Student: How can a nanobody grip a site made mostly of loops, where exposed backbone and acidic side chains mingle with nonpolar groups?

Tutor: It has to cover the nonpolar parts while giving partners to the polar groups it takes away from water. That is the problem on the SCP domain-containing protein from Paeniclostridium sordellii. The structures and outcomes here are all model predictions, untested by experiment.

Student: The target sequence is: MSGLSQETFNALNAFRQANGVAPLAYSSSEQSRANAQAEYNARTKTFGHDFDQISLGSGVADAQAYINQWANSEGHKNSMLDEMNTRGAVSVYKDSEGNYFVVASFGYDW

The starting nanobody is: QVQLVETGGGLVQTGGSLRLSCKASGRTSDINASGWFRQAPGKERDFVAKILQRSGKTTYADSVKGRFTISRDNASNMVYLLMNNLKPEDTAVYYCAAQVITVLSTGVVEPYDYWGQGTQVTVSS

Tutor: Numbering runs sequentially along each chain, without an antibody scheme. Mutations are always in the binder, and each variant is compared with the parent, the best design so far.

Student: Does P111V in CDR3 improve recognition of the target?

Tutor: Yes, predicted recognition improves, and this variant becomes the parent. Proline rests against target A25, whereas valine only grazes A25, T86, R87 and D109. Binder R54 gains contact with target V21, while binder I101 leaves target T86. These contacts offer no clear explanation; removing proline's ring may let the loop settle differently.

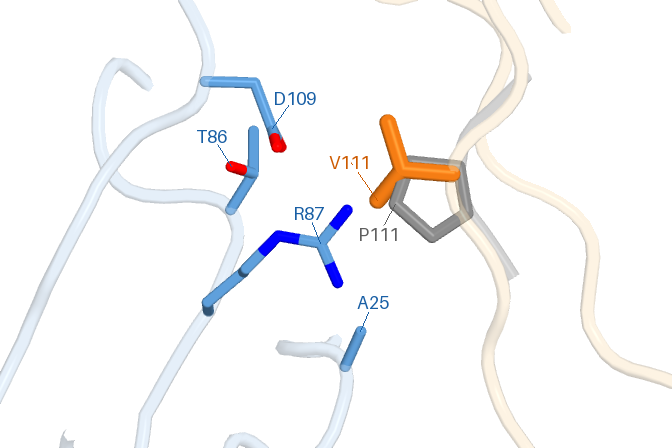
P111V beside target A25, T86, R87 and D109, with the old side chain gray, the new one orange and target residues blue. Each close-up shows one of several predicted models, with close polar atoms joined by dashes; the text counts only contacts that most of the models share.

Student: Is a variant with S34V in CDR1 and K50W in CDR2 likely to gain or lose affinity?

Tutor: It is predicted to lose a great deal. Position 34 skims target W110 either way. The new tryptophan lies against target M84 and W110 but lacks lysine's hydrogen bond to the W110 backbone. That loss may matter, though neither mutation is isolated.

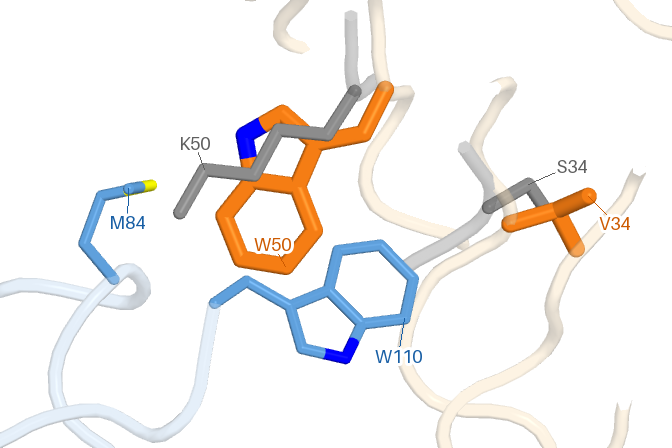
K50W and S34V with target M84 and W110.

Student: Suppose L52N were introduced into CDR2. What would happen to binding?

Tutor: It would probably weaken sharply, and no reliable pose emerges. Leucine nestles against target E83 and M84. Asparagine is similar in size but polar, so it presumably covers methionine poorly.

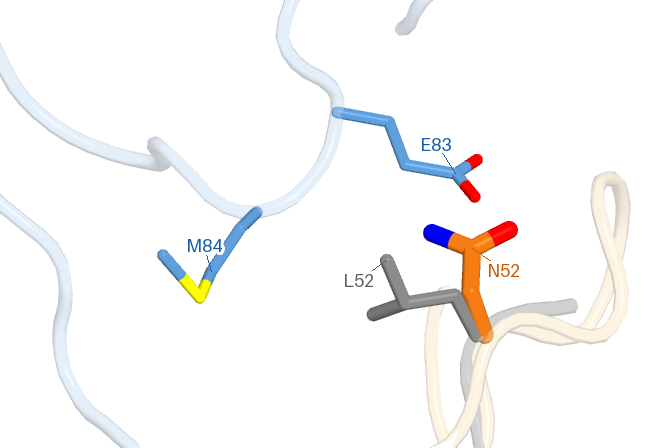
L52N, overlaid on the parent's pose, with target E83 and M84.

Student: Would L52H beat the parent?

Tutor: Probably not; it would fall far short, again without a dependable pose. Histidine is also more polar than leucine, and flat. Both replacements suggest that the surface of target E83 and M84 suits an aliphatic partner here.

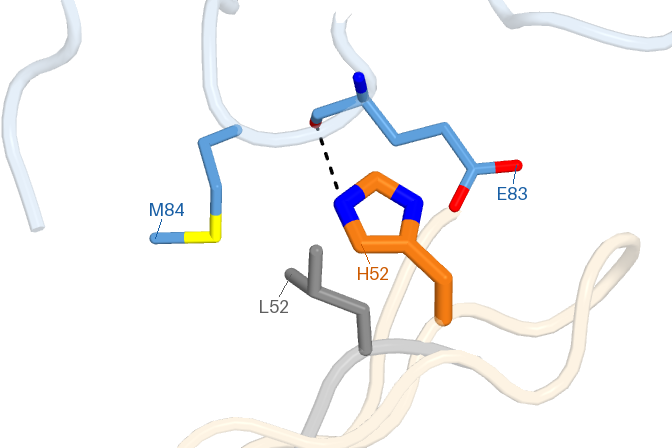
L52H with target E83 and M84.

Student: Does R54S in CDR2 improve recognition?

Tutor: No, predicted recognition worsens greatly, and the binder cannot be placed with confidence. Arginine hydrogen-bonds to the backbone of target N19 and G20 and touches G20, V21 and E83. Serine is probably too short to span those loops.

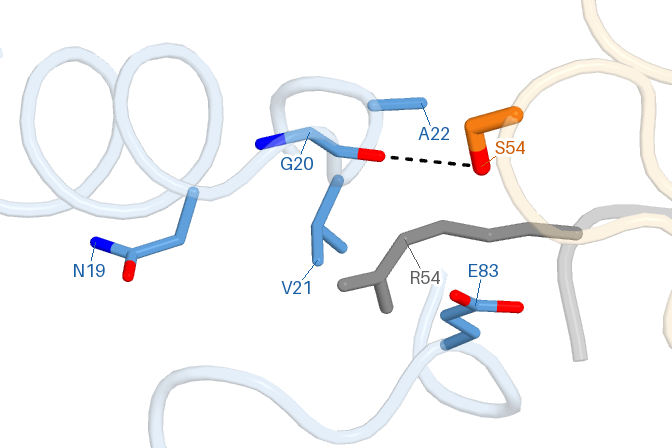
R54S with target N19, G20, V21, A22 and E83.

Student: Would D113R in CDR3 gain or lose affinity?

Tutor: A large loss is likely. Aspartate sits against target W110 and hydrogen-bonds to it, while arginine bonds to the backbone of target D109 instead. Binder F47 picks up contact with W110, but binder K50 loses its bond there. The longer, oppositely charged side chain seems to disturb how that tryptophan is held.

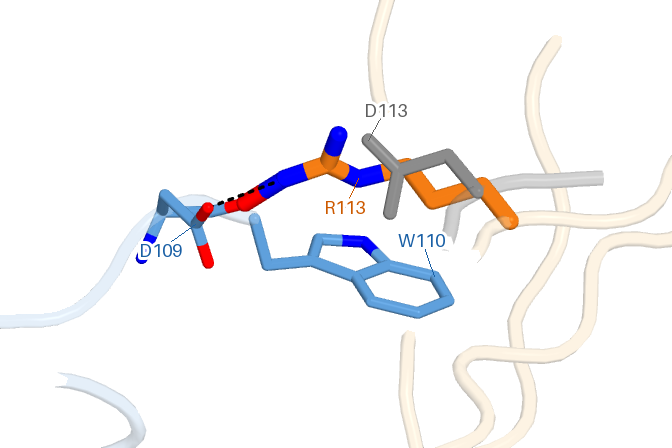
D113R with target D109 and W110.

Student: What would V109Y in CDR3 do to binding?

Tutor: It would probably weaken it severely. Valine covers target P23, L24 and A25, while tyrosine keeps only P23 and A25. Binder R54 also loses its bond to target N19, and binder I101 leaves target A22. The bulky ring may prop the surfaces apart.

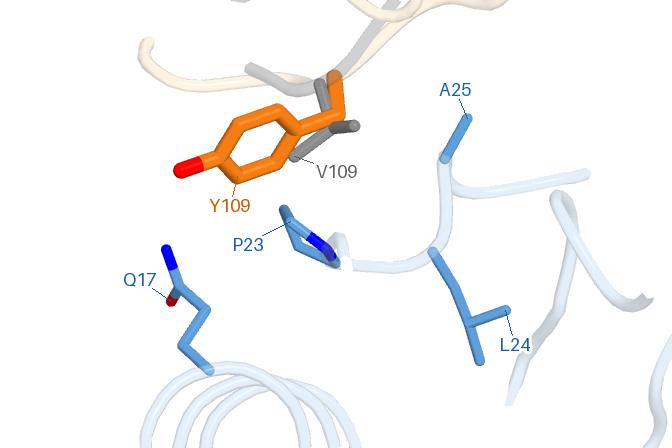
V109Y with target Q17, P23, L24 and A25.

Student: Would I101A, also in CDR3, outdo the parent?

Tutor: Probably not; it would trail far behind, with no trustworthy pose. Isoleucine leans on target A22, and alanine's methyl group presumably cannot fill the same space.

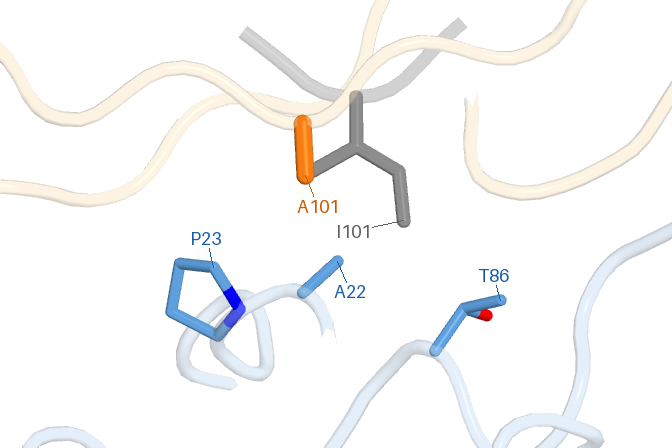
I101A with target A22, P23 and T86.

Student: Do S29F in CDR1 and V111P together improve recognition?

Tutor: No, predicted recognition worsens. Position 29 makes no lasting target contact with either residue. Proline trades valine's light contacts for its original seat on target A25. The decline agrees with the earlier preference for valine, though S29F may contribute.

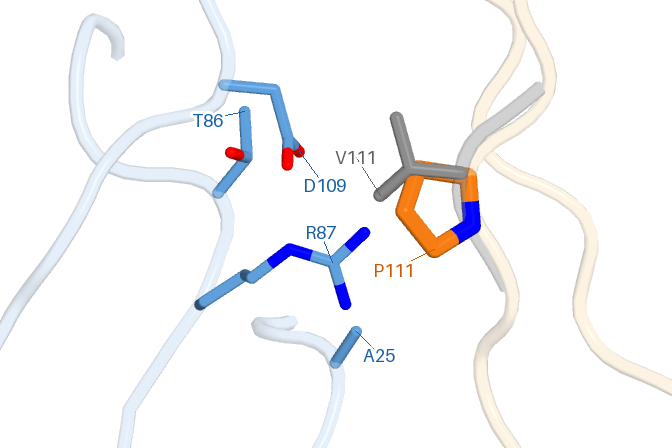
V111P with target A25, T86, R87 and D109.

Student: Does affinity rise or fall with S34N plus S55R, the latter in CDR2?

Tutor: It is expected to fall steeply. Position 34 still just brushes target W110. S55 hydrogen-bonds to target E83 through both backbone and side chain, but arginine finds no stable contact despite its complementary charge. Binder L52 also loses target M84, and binder R54 loses target V21 and its N19 bond. I suspect S55R, but the pair cannot be separated.

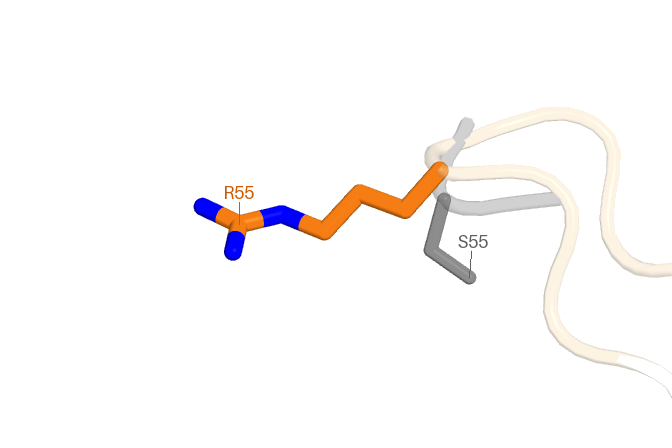
S55R, with the parent overlaid on the new pose and no target residue near enough to draw.

Student: Suppose R54K and V109F were introduced together?

Tutor: Binding would probably weaken greatly, and no credible pose is found. Lysine keeps the charge but lacks arginine's broad hydrogen-bonding head for the target's N19 and G20 backbone. Phenylalanine, like tyrosine, may be too bulky for target P23 to A25. Either could be responsible.

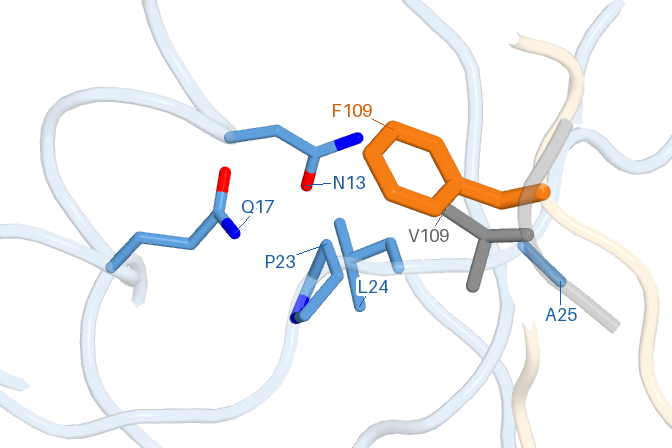
V109F with target N13, Q17, P23, L24 and A25.

Student: Would S55N alone beat the parent?

Tutor: Probably not; it would be far weaker. Asparagine keeps a side-chain bond to target E83, but the backbone bond disappears. Binder K57 gains target M84, yet binder A33 loses target W110, and binder R54 again loses V21 and its N19 bond. Serine's small size may be what lets CDR2 sit close.

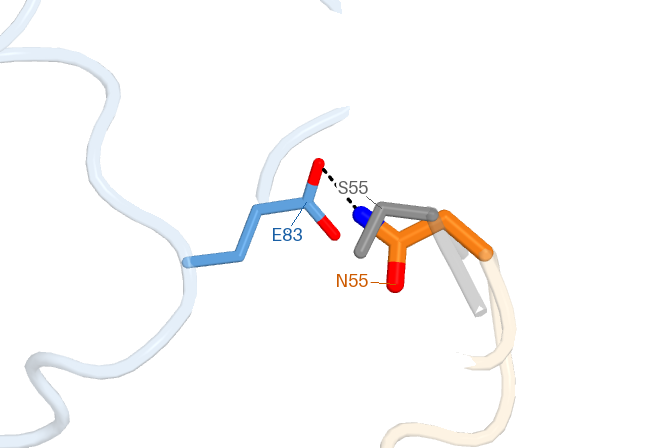
S55N with target E83.

Student: Do N32H in CDR1 and K57R in CDR2 improve recognition?

Tutor: Yes, predicted recognition improves, and both join V111 in the new parent. N32 only grazes target A22, E83 and T86, whereas histidine presses against E83 and hydrogen-bonds to its backbone. K57 has no persistent contact, whereas arginine forms a salt bridge with target D82 and lies against M84. Binder R54 gives up target V21. Both mutations plausibly help secure this acidic loop, but their shares are unknown.

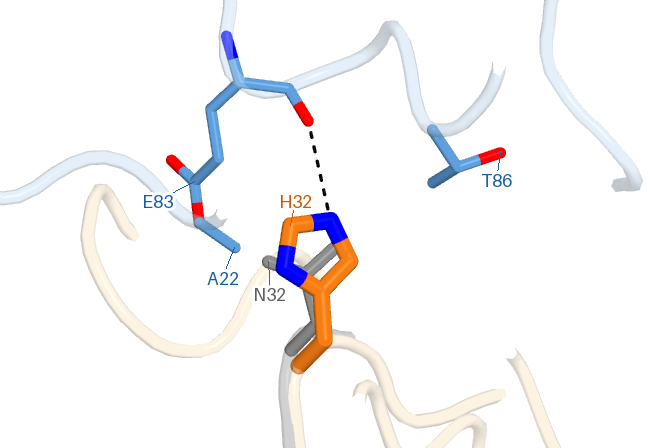
N32H with target A22, E83 and T86.

Student: Is V100A in CDR3 likely to gain or lose affinity?

Tutor: It is likely to lose heavily, and its pose is uncertain. Valine has no regular target contact, so the interface contacts do not explain this. It may support the shape of CDR3.

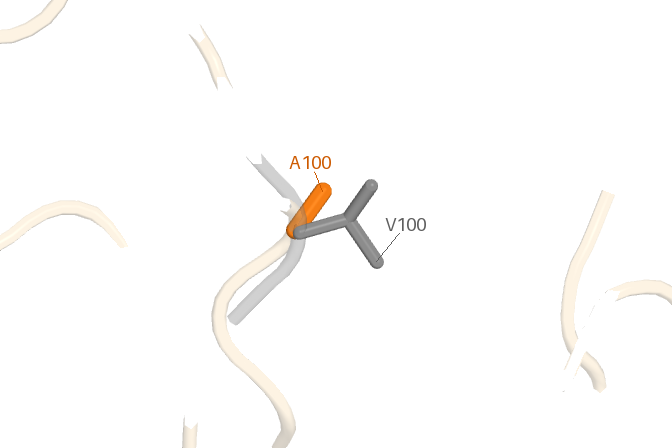
V100A, overlaid on the parent's pose, with no target residue near enough to draw.

Student: What would S34M with V103T in CDR3 do to binding?

Tutor: It would probably weaken markedly. The faint contacts of S34 with target W110 and of V103 with target Q17 and P23 vanish, and the binder shifts. Binder H32 no longer presses on E83, and binder K50 and R54 lose their bonds to W110 and N19. Either mutation could cause the shift.

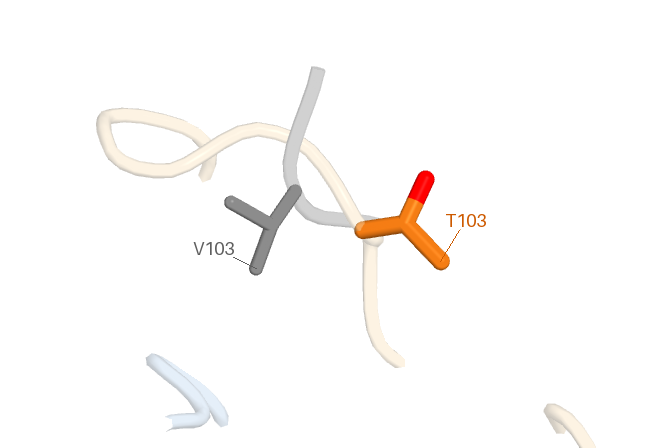
V103T, with the parent overlaid on the new pose and no target residue near enough to draw.

Student: Would H32N with V109P beat the parent?

Tutor: Probably not; it would fall short. Asparagine gives up histidine's hold on target E83, and proline keeps target P23 and L24 but loses A25. Both changes remove contacts, so this does not isolate histidine's contribution.

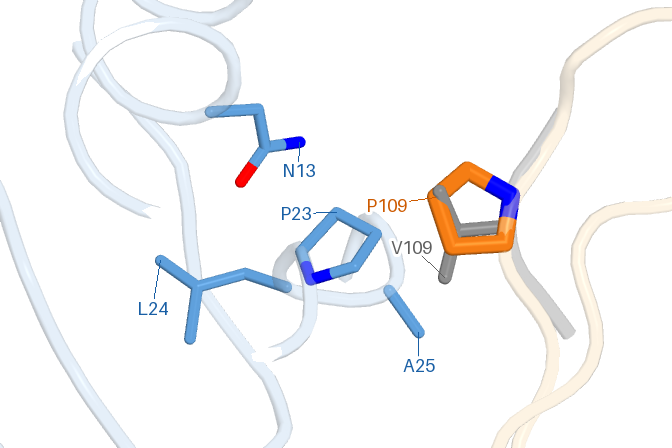
V109P with target N13, P23, L24 and A25.

Student: Do S34M and V100A together improve recognition?

Tutor: No, predicted recognition worsens greatly, with no convincing pose. In the parent, S34 only skims target W110 and V100 has no sustained target contact. V100A alone already gives such a result, so we learn little about methionine.

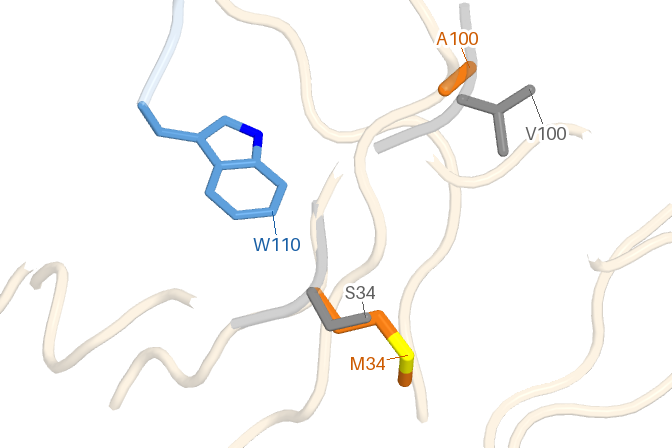
S34M and V100A, overlaid on the parent's pose, with target W110.

Student: Which design is best overall?

Tutor: The one carrying N32H, K57R and P111V. It is predicted to bind far better than the start, with a confidently modelled interface. Its sequence is: QVQLVETGGGLVQTGGSLRLSCKASGRTSDIHASGWFRQAPGKERDFVAKILQRSGRTTYADSVKGRFTISRDNASNMVYLLMNNLKPEDTAVYYCAAQVITVLSTGVVEVYDYWGQGTQVTVSS

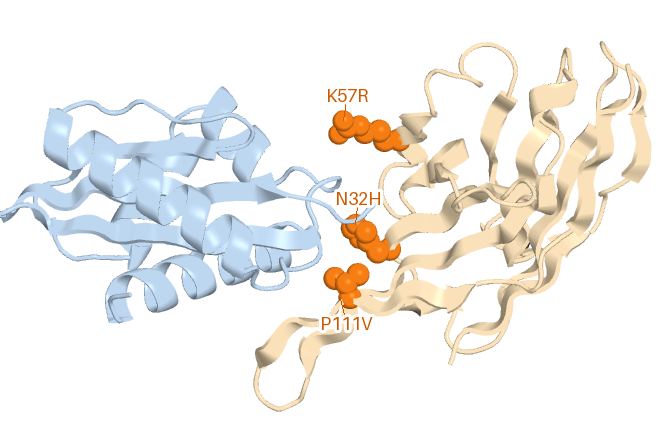
The final complex, with the target pale blue, the binder pale orange and side chains that differ from the start as orange spheres.

Student: So what does this target want from a binder?

Tutor: Around target W110, the predictions favor a pocket of binder F37, A97 and Q99, with K50 and D113 supplying hydrogen bonds. On target D82 to M84, they favor nonpolar L52, small S55, and the pairing of H32 with R57 for backbone bonding and a salt bridge. The target's N19 and G20 backbone suits the long hydrogen-bond donor R54, while A22 to A25 suit aliphatic I101 and V109. Valine is also preferred at binder positions 100 and 111, despite little direct contact.

The predictions disfavor polar replacements at 52, larger side chains at 55, aromatic rings at 109, charge reversal at 113 and shortening at 54, 100 or 101. Position 34 changes only alongside other mutations, so keeping serine there is simply the cautious choice.